# Mutations in a nanobody designed against a PARP-type domain-containing protein

The target is a PARP-type domain-containing protein from Candidatus Rokubacteria bacterium.

Target sequence: MDTQALRILIRKKIRKKLDDGSLPHGSASTVWWSPGDGETCDACGMTITKGQLLMDGAARVGRGDWSVQFHVACFEVWNEERRTRKTA

Starting nanobody, numbered sequentially along the chain: QVQLQESGGGLVQAGGSLRLSCAASERTDSIDSFGWFRQGPGKEREFAAAIFLSDDSTYYADSVKGRFTISRDNDKNTVYLQMNSLKPDDTAVYYCAAPPKDWRLWRRTGEGALYWGQGTQVTVSS

All structures and binding outcomes here are computed predictions, not experimental measurements.

Round 1. G35N/P99S is predicted to make the binder bind far worse than the starting design, which remains the baseline. Before mutation, G35 in CDR1 grazes target W33, and P99 in CDR3 packs against the same tryptophan. The variant has no reliable modelled pose. Adding polar groups beside the indole ring may be unfavorable, but the two effects cannot be separated.

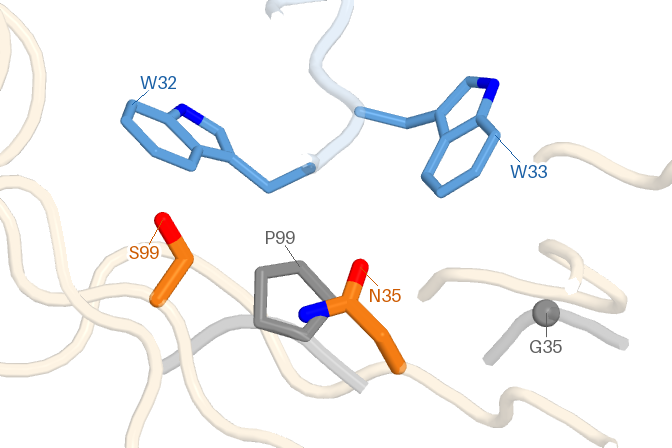
G35N/P99S beside target W32 and W33, with old side chains in gray, new ones in orange and target residues in blue. Each close-up shows one of several predicted models, with close polar atoms joined by dashes; the description keeps to bonds found in a majority of the models.

Round 2. Predicted binding after G35V/E111D/L114Y is worse than the baseline's. In CDR3, L114 originally rests on target strand residues V31, W32 and W33, while E111 only brushes target T30. The variant cannot be placed with confidence. Valine and tyrosine both add bulk near target W33, so crowding is one possible cause.

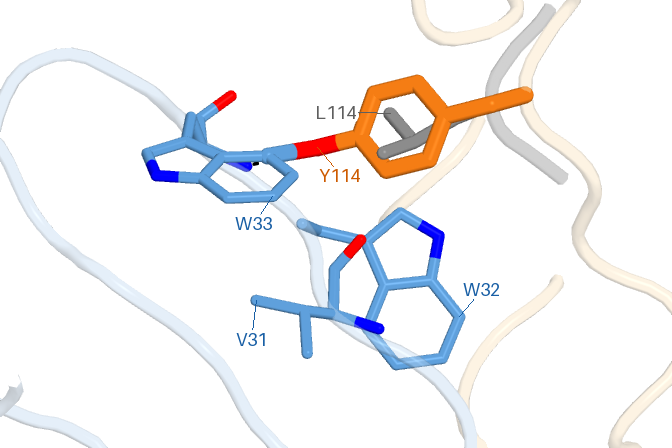
L114Y with target V31, W32 and W33.

Round 3. Swapping in S33G/G112A leaves a weaker predicted binder. Binder S33 in CDR1 hydrogen-bonds to target W33, and G112 in CDR3 lightly touches target T30. Glycine removes the serine hydroxyl, while alanine restricts a flexible loop position. Either could matter, and no dependable pose emerges to distinguish them.

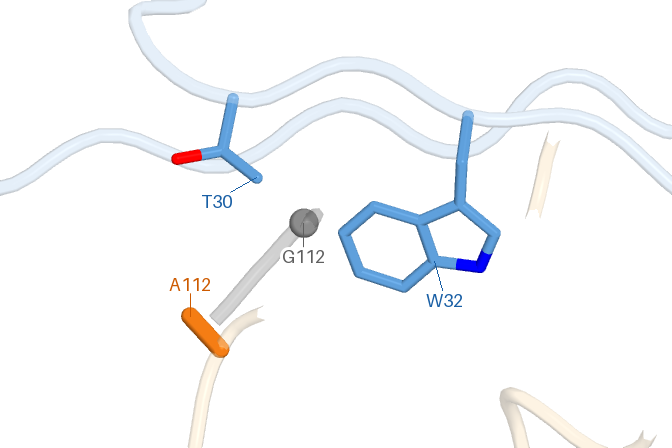
G112A near target T30 and W32, with the variant laid onto the baseline pose.

Round 4. With R108S, the binder is expected to bind about as tightly as the baseline. Neither arginine nor serine at this CDR3 position keeps a steady contact with the target, which suggests that the long, charged side chain contributes little. The baseline keeps R108.

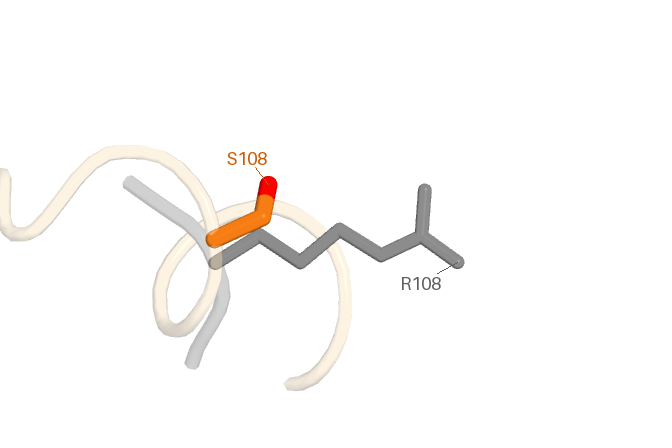
R108S, with no target residue close enough to be drawn.

Round 5. Y59M makes the binder bind worse in the prediction. In CDR2, Y59 lies against target Q52 and L53, whereas the methionine variant has no trustworthy pose. Methionine is hydrophobic but flexible, and lacks both ring and hydroxyl, so hydrophobicity alone appears insufficient here.

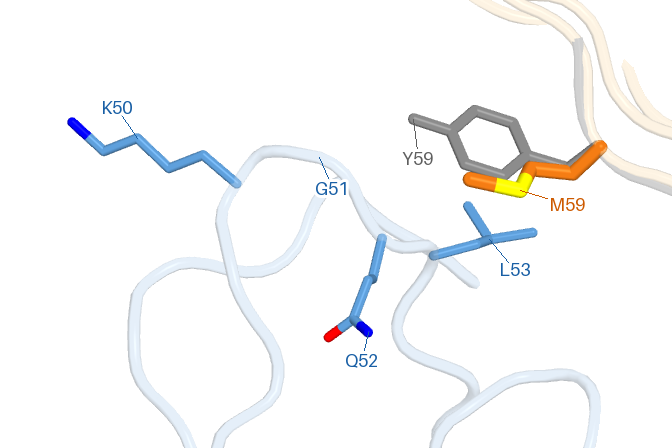
Y59M overlaid on the baseline pose, with target K50, G51, Q52 and L53.

Round 6. Computed binding after A50M is worse than that of the baseline. The methyl group of A50 in CDR2 just reaches target W33 and L53. A longer side chain might in principle fill out this contact, but the variant's placement is uncertain, and the result suggests too little room for methionine.

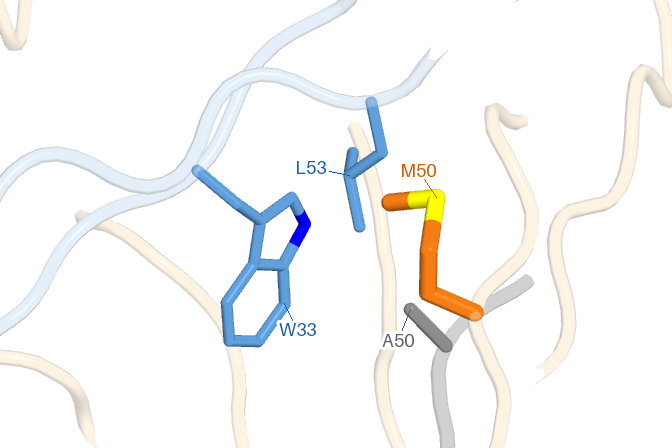
A50M with target W33 and L53.

Round 7. Introducing A50F/Y59Q gives a weaker predicted binder. A large ring replaces the alanine near target W33 and L53, while the ring resting on target Q52 and L53 is removed. The new contacts cannot be assigned reliably. Both positions have already fared poorly with methionine, so either mutation could contribute.

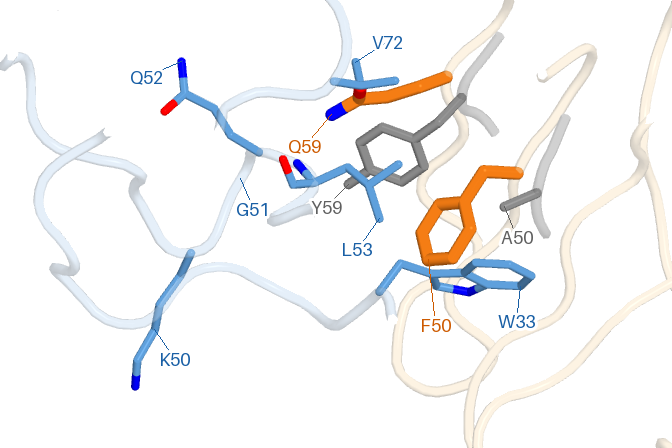
A50F/Y59Q with target W33, K50, G51, Q52, L53 and V72.

Round 8. With Y59D/R107L, the binder is expected to bind far less tightly. Baseline R107 in CDR3 packs against target W32 and D56 and forms a salt bridge with the latter. Leucine cannot make that ion pair, and aspartate puts a short, charged group where Y59 covers target L53. Both are plausible costs, although the variant yields no credible pose.

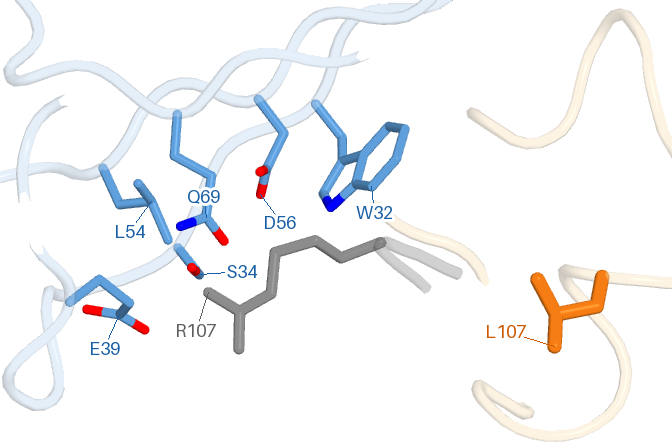
R107L overlaid on the baseline pose, with target residues including W32, S34 and D56.

Round 9. Y59F/T109N is predicted to make binding worse. Phenylalanine keeps the ring that meets target Q52 and L53 but drops the hydroxyl, while T109 in CDR3 has only a glancing contact with target R60. The hydroxyl may matter, but the second mutation and an uncertain pose leave this open. The starting design is still the baseline.

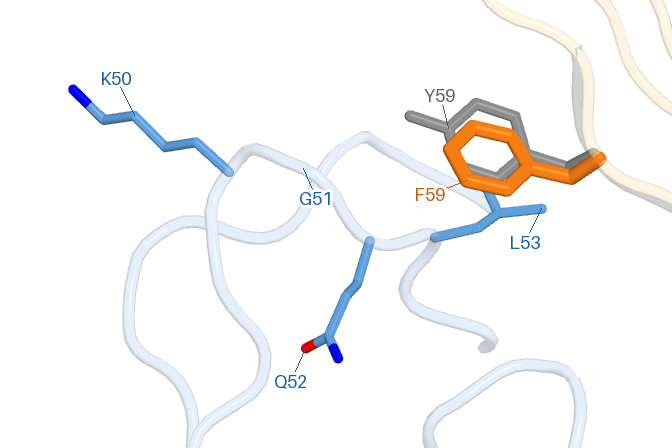
Y59F laid onto the baseline pose beside target K50, G51, Q52 and L53.

Round 10. Predicted binding after L114N is far better than the baseline's. Leucine's packing against target V31, W32 and W33 gives way to a hydrogen bond from asparagine to the V31 backbone. Elsewhere in CDR3, W103 gains packing against target D56, and R104 gains a hydrogen bond to target S34. The amide probably satisfies an exposed backbone group on the target strand and may help seat the loop. L114N is carried into the new baseline.

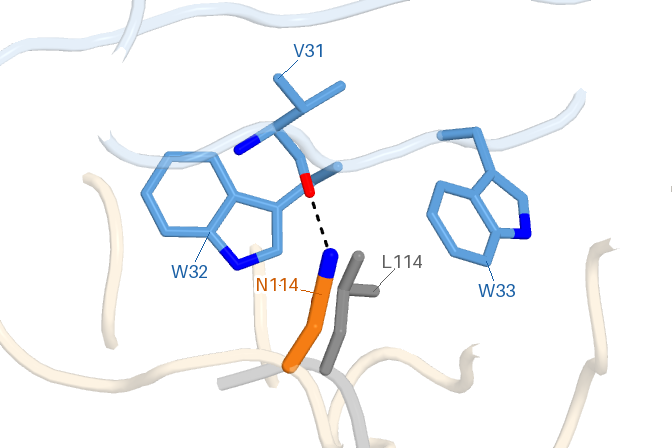
L114N with target V31, W32 and W33.

Round 11. Swapping in G35E/R104T leaves a far weaker predicted binder. Threonine is probably too short to keep the R104 hydrogen bond to target S34, and glutamate adds bulk and charge where G35 grazes target W33. With no reliable pose, the loss cannot be assigned to either mutation.

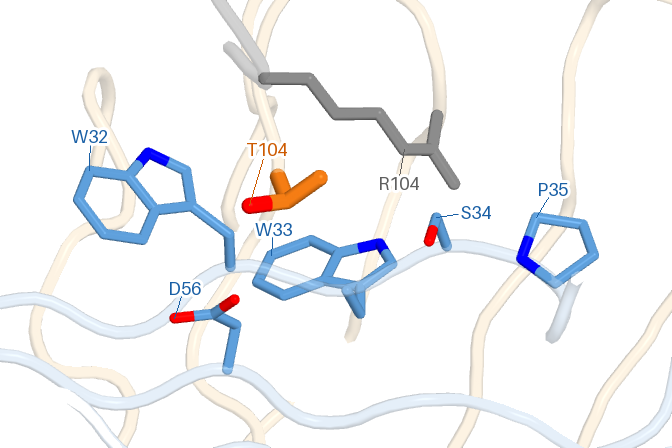
R104T overlaid on the baseline pose, with target W32, W33, S34, P35 and D56.

Round 12. With F52M, the binder is expected to bind less tightly. F52 in CDR2 spans target W33, S34, P35 and L53, but methionine retains only the P35 contact. A broad, rigid ring seems to cover this patch in a way that a narrow, flexible chain does not.

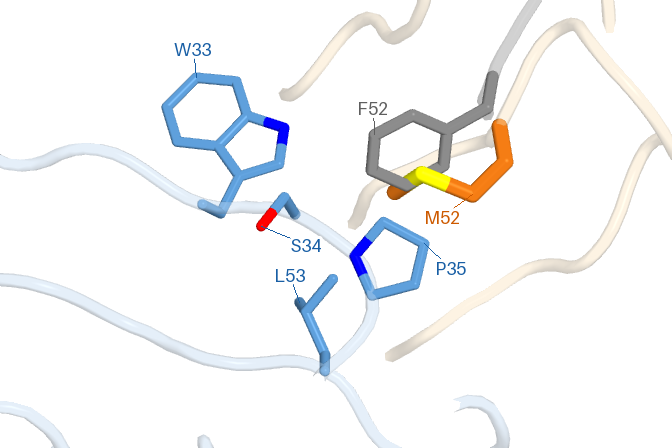
F52M with target W33, S34, P35 and L53.

Round 13. S33Y makes modelled binding far worse. In place of the serine's hydrogen bond to target W33, tyrosine bonds to that residue's backbone and packs against target W33 and S34. However, binder F52 loses its packing against W33, and framework E44 loses its packing against target N79. The larger residue appears to gain local contacts at the expense of the wider fit.

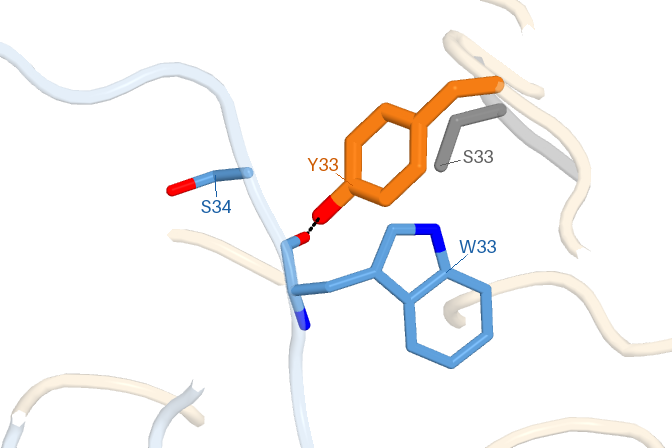
S33Y with target W33 and S34.

Round 14. Computed binding after A97V is worse than that of the baseline. Both alanine and valine at this CDR3 position pack against target W33, and binder A50 now does so too. The contacts do not explain the decline, although a branched side chain may fit awkwardly beside the indole.

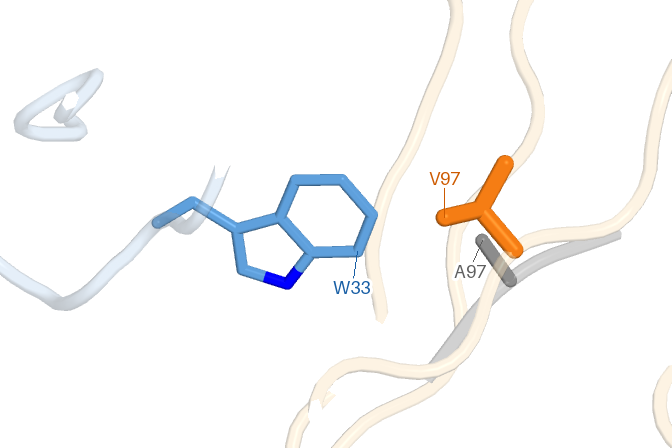
A97V with target W33.

Round 15. Introducing W103Y/G110S gives a weaker predicted binder. In CDR3, W103 lies against target W32 and D56, while the smaller tyrosine keeps only W32. S110 packs against target R60, which glycine only brushes, and framework F37 gains contact with target V31. Reduced coverage at position 103 may outweigh these gains, but neither mutation is tested alone.

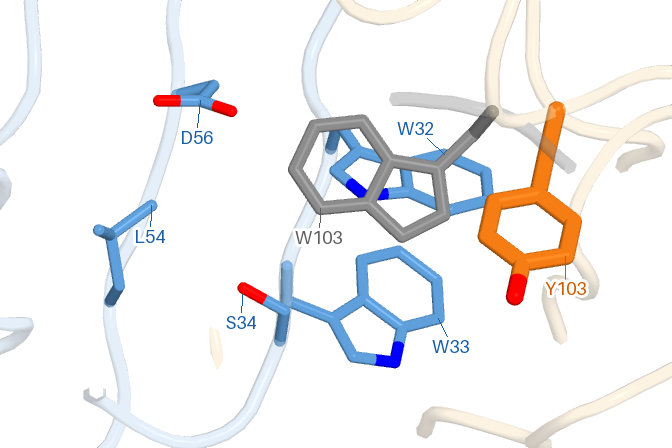
W103Y with target W32, W33, S34, L54 and D56.

Round 16. With G35D/Y59E/R107K, the binder is expected to bind far less tightly. In the current baseline, Y59 rests on target P35, Q52 and L53 and hydrogen-bonds to the K50 backbone. Binder R107 packs against target W32, pairs with D56 and bonds through its own backbone to R60. Lysine keeps the charge but lacks the flat guanidinium group, and the other mutations put carboxylates at positions facing target W33 and L53. Any of these could be costly, and the variant's pose is unresolved.

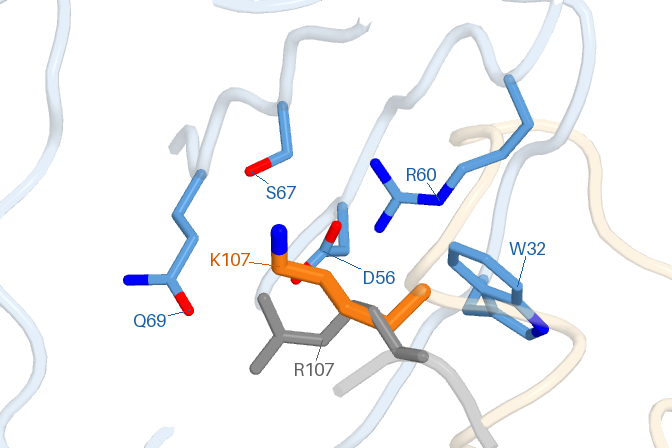
R107K laid onto the baseline pose, with target W32, D56, R60, S67 and Q69.

Round 17. S33M is predicted to make the binder bind far worse. Methionine packs against target W33 but gives up the serine's hydrogen bond. Binder F52 again loses its packing against W33, and framework F47 loses its packing against target M55. Together with S33Y, this suggests that bulk at binder position 33 displaces other contacts, whether or not the side chain can hydrogen-bond.

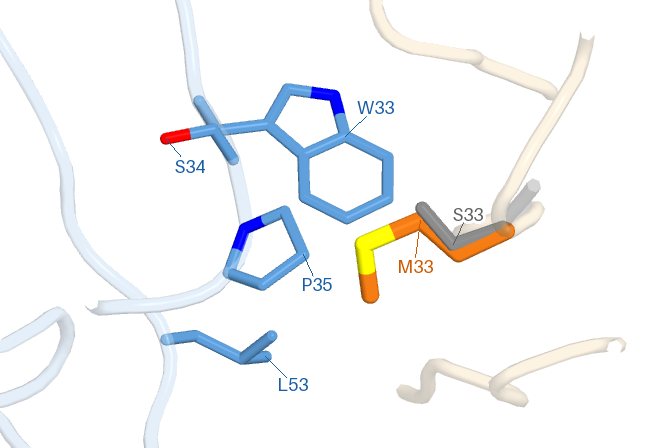
S33M with target W33, S34, P35 and L53, with the baseline binder laid onto the new pose.

Round 18. Predicted binding after P99Q/R108S/G110P is far better than the baseline's. Q99 keeps proline's packing against target W33, extends to W32 and adds a hydrogen bond to the W33 backbone. Position 108 still has no steady contact, and position 110 trades a light touch on target R60 for light touches on S29 and T30. Binder W103 loses its packing against target D56, and R104 loses its bond to target S34. The new backbone bond is a plausible source of the gain, and P110 may stiffen CDR3, but only R108S has been tested alone, with little effect in round 4. All three mutations join the baseline.

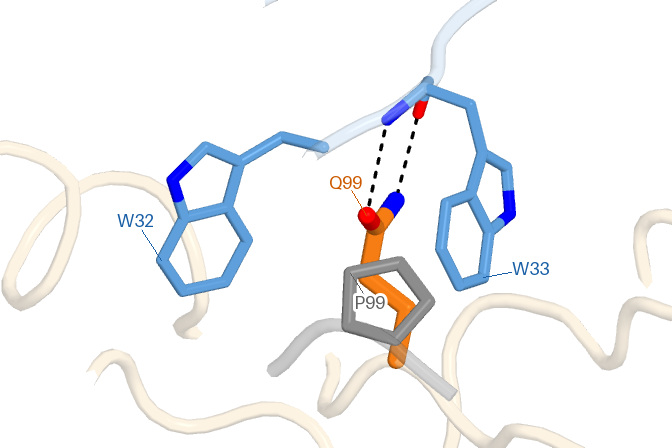
P99Q with target W32 and W33.

Round 19. Swapping in W106R/A113N leaves a stronger predicted binder. In CDR3, R106 packs against target W32, which W106 only grazes. Conversely, N113 gives up alanine's packing against W32 and just skims target S29, T30 and W32. Binder R107 gains packing against target D56 and N114 against target W33, while Q99 loses its W32 contact. Arginine often lies favorably against an indole ring, but the gain could equally reflect a resettling of the loop. Both mutations are kept.

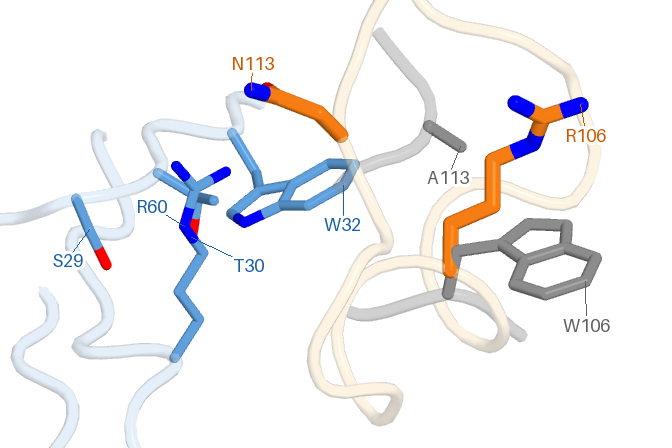
W106R/A113N with target S29, T30, W32 and R60.

The best design overall is the round 19 variant, which carries P99Q/W106R/R108S/G110P/A113N/L114N. It is predicted to bind far better than the starting design, and its interface is modelled with confidence.

Final sequence: QVQLQESGGGLVQAGGSLRLSCAASERTDSIDSFGWFRQGPGKEREFAAAIFLSDDSTYYADSVKGRFTISRDNDKNTVYLQMNSLKPDDTAVYYCAAQPKDWRLRRSTPEGNNYWGQGTQVTVSS

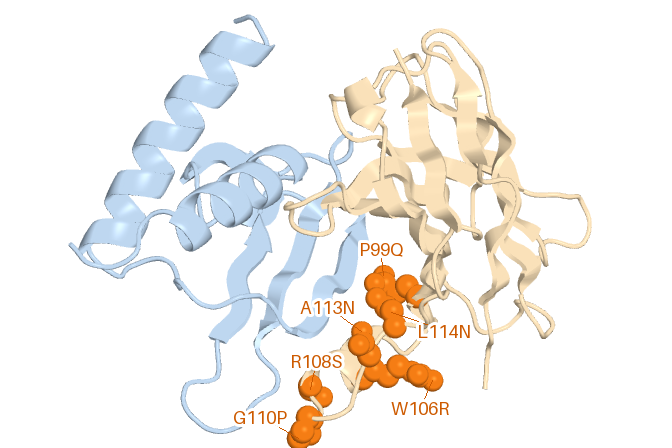
The whole final complex, with the target in pale blue, the binder in pale orange and side chains that differ from the start as orange spheres.

The predictions favor a binder that combines packing around target W32 and W33 with hydrogen bonds to the backbone of their strand. Amide side chains supply those bonds, from binder N114 to target V31 and from Q99 to target W33, although only L114N is tested alone. Target W32 is covered by binder W103, R106 and R107, the last of which also forms a salt bridge with target D56 and a hydrogen bond with S67. The evidence for these three positions comes from combined mutations.

Around target P35 and L53, the predictions favor aromatic residues, with phenylalanine at binder position 52 and tyrosine at 59, where it also bonds to the target K50 backbone. The framework completes the modelled interface, though no round tests it. Binder F37, F47 and W116 together cover target V31, W33, L53, M55 and V72, and E44 forms salt bridges with target helix residues R82 and R83.

Close to target W33, the predictions favor keeping binder S33, A50 and A97 small. The same probably holds for G35, whose replacements all occur alongside other mutations in weaker predicted binders. They disfavor added bulk at these positions, methionine in place of the CDR2 aromatics and, less certainly, acidic residues at 35 or 59 and replacement of R107. Extra local packing is not favored when it comes at the cost of the surrounding contacts.